The target was a Cro/CI family transcriptional regulator from Alphaproteobacteria.

Target sequence: MRRRNMDLRLVVGANIRALREARGVPQDELAHVAEIHPTYLSGIENGKRNISLRVLERLAAALVVSEAELVRRKNQ

Starting antibody Fv, with the heavy chain (HC) and light chain (LC) each numbered sequentially: VH: QVQLVQSGAEVKKPGASVKVSCKASGYTFTYYYINWMRQAPGQGLEWMGWIKVAKGETTYADKFQGRVTFTLDTSISTAYMELSRLRSDDTAVYYCARALIVAAPLDYWGQGTLVTVSS VL: DVVMTQSPLSLPVTLGQPASISCRSSQSLLNEDGVDPLHWYLQKPGQSPQLLIYLVSKRSSGVPDRFSGSGSGTDFTLKISRVEAEDVGVYYCMQTLQDPYTFGQGTKLEIK

All structures and effects on binding described here were computed rather than measured.

In the first step the starting design, which served as the template, was altered by HC Y32N. Tyr32, in CDR-H1, had lain against target Glu29 and hydrogen-bonded to it. The binder's predicted grip was greatly loosened. The variant could not be placed reliably on the target, but asparagine was probably too short to reproduce the contacts of the ring and its hydroxyl.

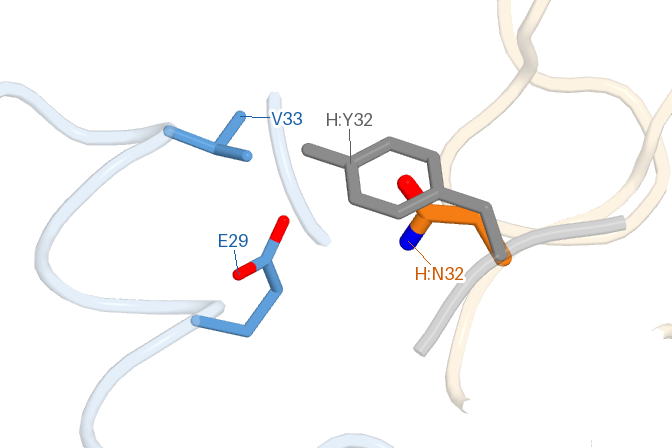
HC Y32N is shown with the old side chain in gray, the new one in orange, and target Glu29 and Val33 in blue. Each close-up shows one of several predicted models, with close polar atoms joined by dashes; the text counts only contacts that most of the models share.

The next change, HC Y32V, replaced the same partner of target Glu29 with a small, branched hydrophobic residue. It was predicted to be a large regression from the template. Again no dependable pose emerged. Since neither a polar nor an apolar short residue sufficed, the position appeared to need the reach of tyrosine.

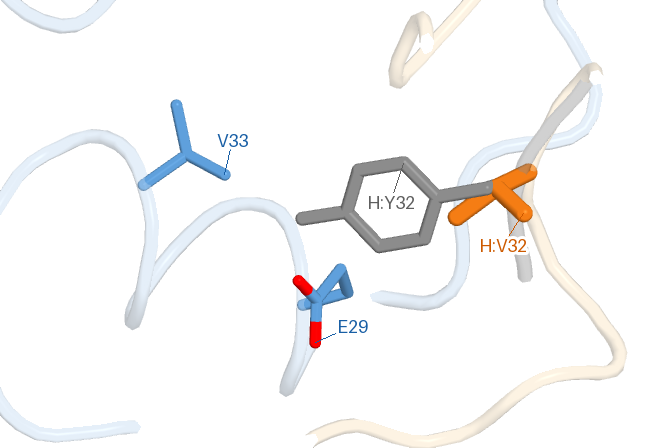
HC Y32V is laid onto the template's pose beside target Glu29 and Val33.

LC N31Y was evaluated in CDR-L1, where Asn31 had only grazed target Val64. This binder was predicted to bind far more weakly than the template. Its placement was uncertain, although one possible explanation was a lack of room for an aromatic ring.

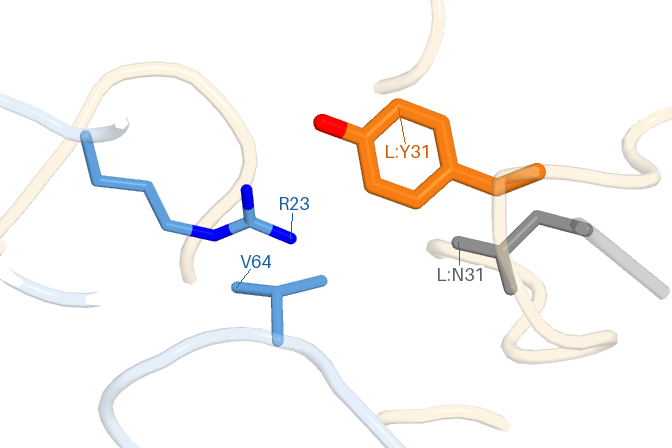
LC N31Y is shown with target Arg23 and Val64.

LC Y54R changed a framework tyrosine that had made marginal contact with target Ala61. It weakened the modelled interaction, and the complex was too uncertain for new contacts to be assigned. A flexible, charged side chain may have been poorly suited to the alanine surface of this target helix.

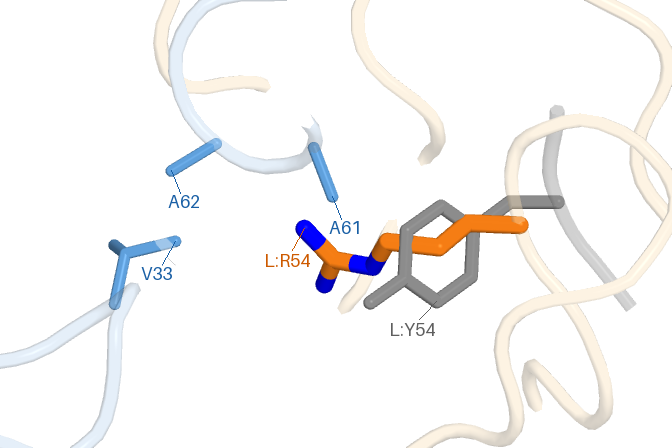
LC Y54R is shown with target Val33, Ala61 and Ala62.

LC P37V replaced a CDR-L1 proline that had no persistent contact with the target. The predicted interaction benefited, and the variant became the template. Valine made no persistent contact either, so the contacts did not explain the gain. Removing the backbone constraint of proline may have let the loop settle more favorably.

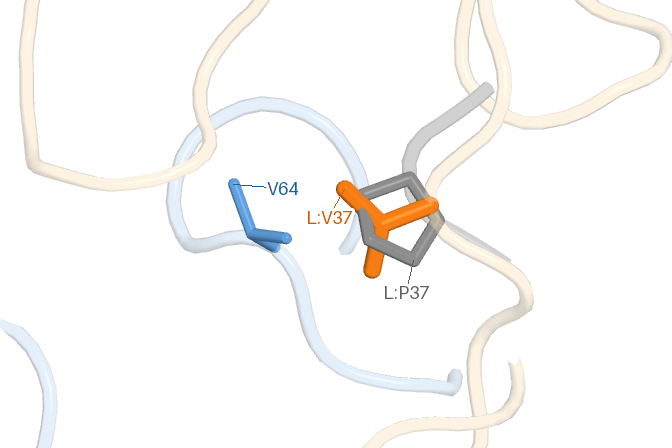
LC P37V is shown with target Val64.

The following step, LC V37I, added a methyl group to this valine, which had stood clear of the target. The computed effect was a reduction in binding, and Val37 was retained. Isoleucine brushed target Val64, while LC Val35 lost its packing against that residue, suggesting that the extra bulk disturbed the fit of the loop.

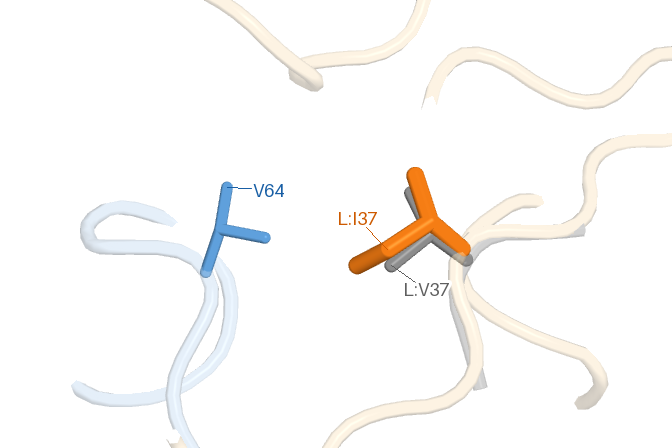
LC V37I is shown with target Val64.

The binder was next altered by LC D33F in CDR-L1. Asp33 had formed a salt bridge with target Arg23, packed against Val65 and hydrogen-bonded through its backbone to Ser66, but it also lay near the like charge of target Glu69. The predicted grip tightened, and the change was carried forward.

Phenylalanine gave up the salt bridge, kept the backbone hydrogen bonds and packed against target Leu19, Val65 and Glu69. LC Asn31 also gained a hydrogen bond to the backbone of target Val64. Broader apolar contact and relief of charge repulsion probably outweighed the lost ion pair, which on a protein surface often contributes little because water competes for both charges.

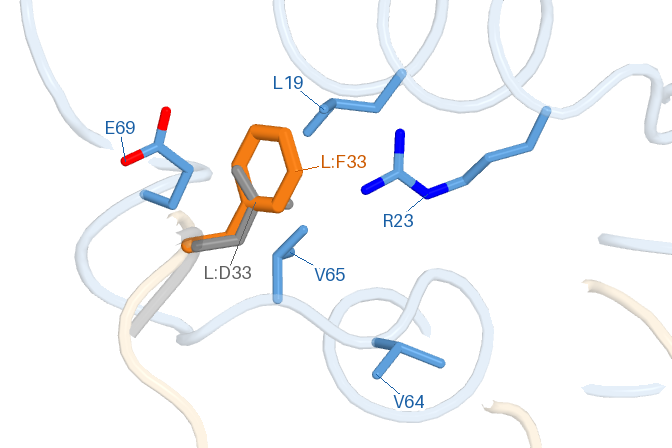
LC D33F is shown with target Leu19, Arg23, Val64, Val65 and Glu69.

HC I101Q placed a polar residue in CDR-H3, where Ile101 had nestled against target Arg23, Leu63 and Val64. The prediction was a large regression from the template. Glutamine still lay against target Arg23 and formed hydrogen bonds to it and to the Ala62 backbone, while HC Leu100 picked up contact with target Val33. These additions apparently could not replace the hydrophobic packing lost at target Leu63 and Val64.

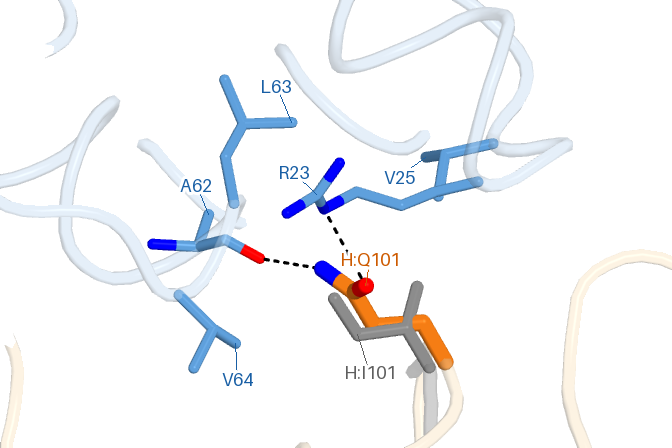
HC I101Q is shown with target Arg23, Val25, Ala62, Leu63 and Val64.

HC Y31N was then evaluated in CDR-H1. In the template, Tyr31 rested on target Pro26, Asp28 and Glu29 and hydrogen-bonded to Asp28. The variant was predicted to bind more weakly. Asparagine stayed against target Pro26 and Glu29 and hydrogen-bonded to the latter, and HC Leu100 again met target Val33. The likely cost was the loss of the ring's broad surface and of contact with target Asp28.

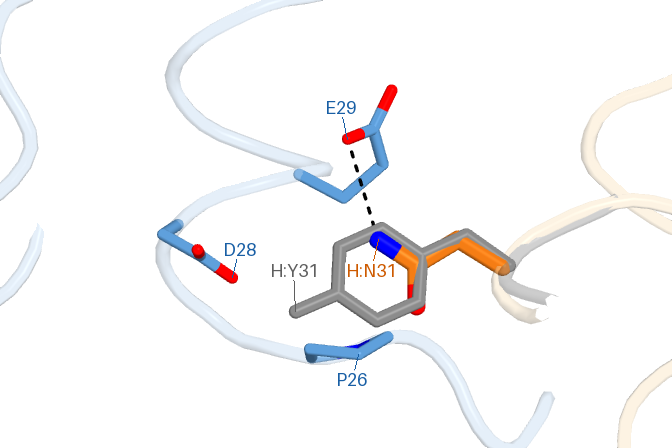
HC Y31N is shown with target Pro26, Asp28 and Glu29.

HC I101Y introduced an aromatic ring where isoleucine had packed against target Arg23, Leu63 and Val64. It greatly weakened the modelled interaction, and no reliable binding pose was found. Taken with the glutamine variant, this suggested a site that required a compact shape as well as apolar character.

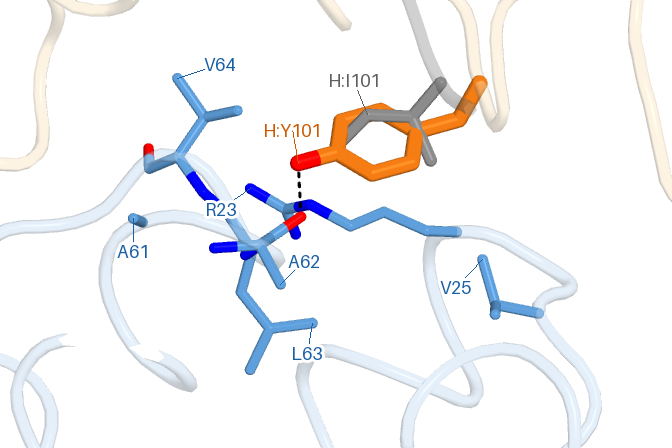
HC I101Y is shown with target Arg23, Val25, Ala61, Ala62, Leu63 and Val64.

HC A103Q lengthened a CDR-H3 residue that had only skimmed target Val64. The predicted interaction benefited, and this variant became the template. Glutamine remained at the margin of target Val64, and LC Val35 ceased to pack against that residue, so the contacts offered no clear reason for the improvement.

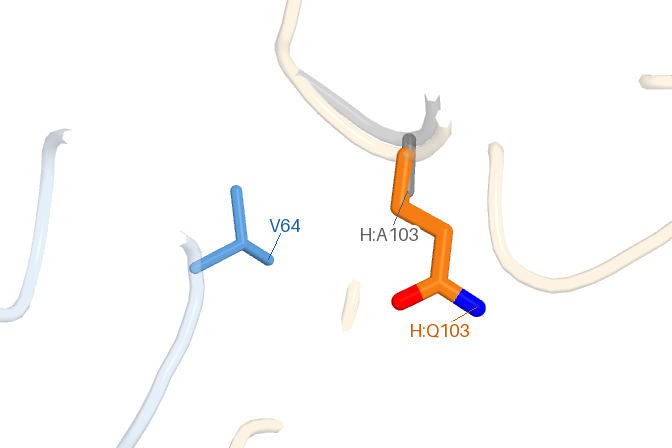
HC A103Q is shown with target Val64.

HC L100V shortened the CDR-H3 leucine that lay against target Val25. The computed effect on binding, judged against the template, was a large reduction. Valine touched target Val33 instead, while LC Phe33 gained contact with target Arg23 and LC Val35 with target Val64. The reach of leucine to target Val25 seemed to matter more than these additions.

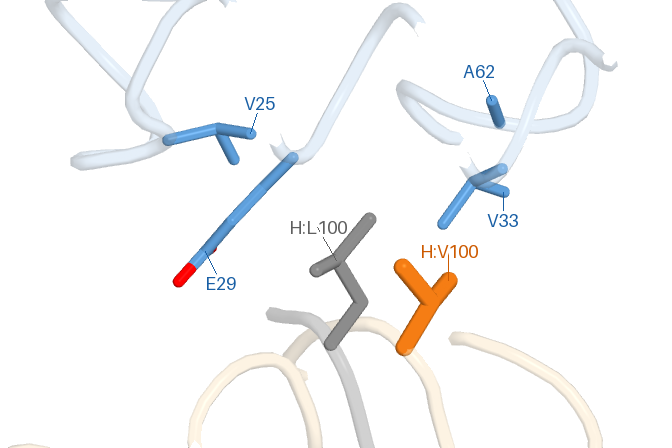
HC L100V is shown with target Val25, Glu29, Val33 and Ala62.

The binder was then altered by LC L55R in CDR-L2, where Leu55 had rested on target Ala61. Its predicted grip was greatly loosened. Arginine kept that contact and hydrogen-bonded to the backbone of target Ala60 and Val65, while HC Leu100 and LC Val35 gained packing against target Val33 and Val64, respectively. The penalty for removing water from a charged group at this largely apolar patch may have exceeded what the new contacts returned.

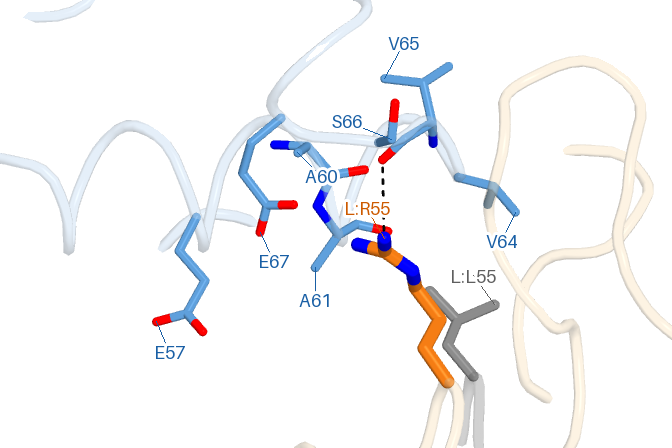
LC L55R is shown with target Glu57, Ala60, Ala61, Val64, Val65, Ser66 and Glu67.

HC Y31R introduced a positive charge where tyrosine had covered target Pro26, Asp28 and Glu29 and hydrogen-bonded to Asp28. It was predicted to be a large regression from the template. This was despite salt bridges to both acidic residues, continued packing against target Pro26 and Glu29, and added contacts of HC Leu100 with target Val33 and LC Phe33 with target Arg23. The ion pairs possibly did not repay the cost of desolvating and ordering a long, flexible side chain.

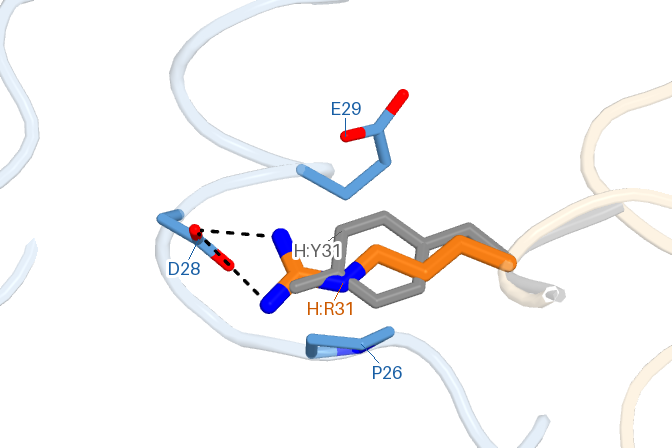
HC Y31R is shown with target Pro26, Asp28 and Glu29.

HC Y31W was also evaluated, substituting a larger ring for the tyrosine that lay on target Pro26, Asp28 and Glu29. This binder was expected to bind far more weakly than the template. Tryptophan packed against the same residues but lacked the hydrogen bond to target Asp28. Because asparagine had been the least damaging replacement, a neutral side chain able to hydrogen-bond to the acidic patch appeared to matter more than ring area alone.

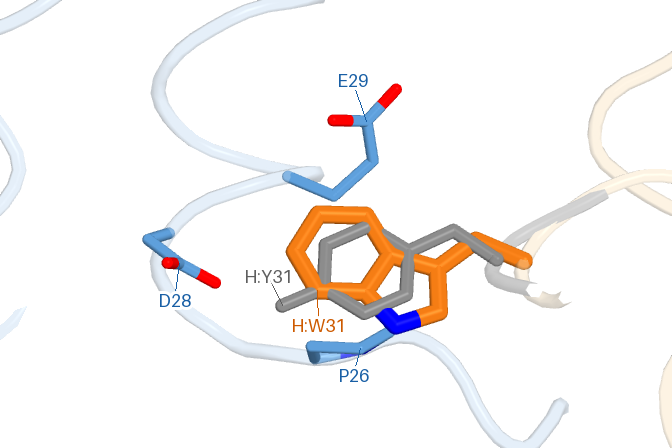
HC Y31W is shown with target Pro26, Asp28 and Glu29.

HC I101G removed the side chain that had contacted target Arg23, Leu63 and Val64. It greatly weakened the predicted interaction. Glycine made no lasting contact, and renewed packing of HC Leu100 against target Val33 did not compensate. As with the other replacements here, the loss of a well-fitted aliphatic group was the likely cause, perhaps compounded by greater loop flexibility.

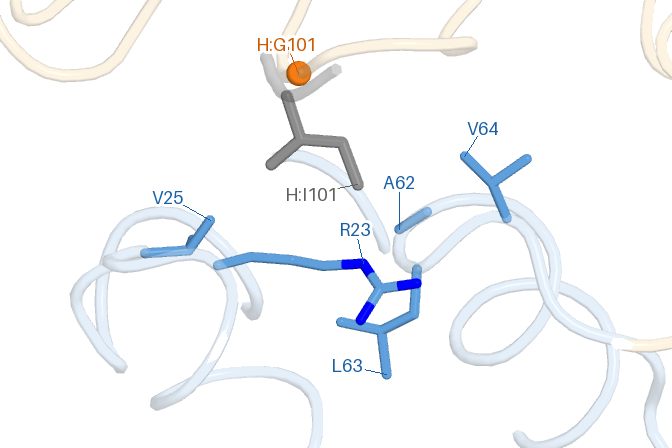
HC I101G is shown with target Arg23, Val25, Ala62, Leu63 and Val64.

The highest-ranked design of the series combined LC P37V, LC D33F and HC A103Q. It was predicted to bind far better than the starting design, and its interface was modelled with confidence.

Its sequence was: VH: QVQLVQSGAEVKKPGASVKVSCKASGYTFTYYYINWMRQAPGQGLEWMGWIKVAKGETTYADKFQGRVTFTLDTSISTAYMELSRLRSDDTAVYYCARALIVQAPLDYWGQGTLVTVSS VL: DVVMTQSPLSLPVTLGQPASISCRSSQSLLNEFGVDVLHWYLQKPGQSPQLLIYLVSKRSSGVPDRFSGSGSGTDFTLKISRVEAEDVGVYYCMQTLQDPYTFGQGTKLEIK

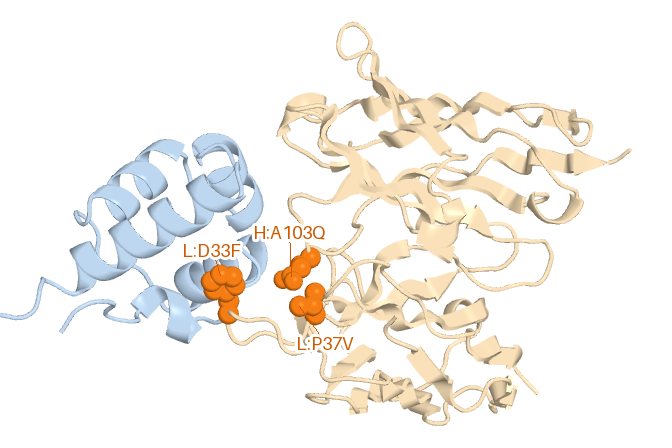
The whole final complex is shown with the target in pale blue, the binder in pale orange, and the side chains that differ from the start as orange spheres.

Overall, the predictions favored closely fitted hydrophobic side chains on the target's loops and adjoining helices. These were HC Leu100 reaching target Val25, HC Ile101 against target Arg23, Leu63 and Val64, and LC Leu55 on target Ala61. At LC position 33 they favored phenylalanine over an acidic residue near target Glu69, with the backbone hydrogen bonds to target Ser66 preserved. Target Asp28 and Glu29 were best served by HC Tyr31 and Tyr32, which combined ring packing with neutral hydrogen bonding. LC Lys58 supplied a salt bridge to target Glu57, although its contribution was not tested. At the margins, LC Asn31, Val37 and Tyr54 and HC Gln103 were preferred, for less certain reasons.

The predictions disfavored shortening the central aliphatic residues or the CDR-H1 tyrosines, placing a polar or aromatic residue at HC position 101, and adding bulk at HC position 31 or beyond asparagine and valine at LC positions 31 and 37. Arginine was disfavored wherever it was tried, even opposite acidic residues. Against this target, new hydrogen bonds and salt bridges were predicted to be poor substitutes for a side chain of the appropriate size and shape.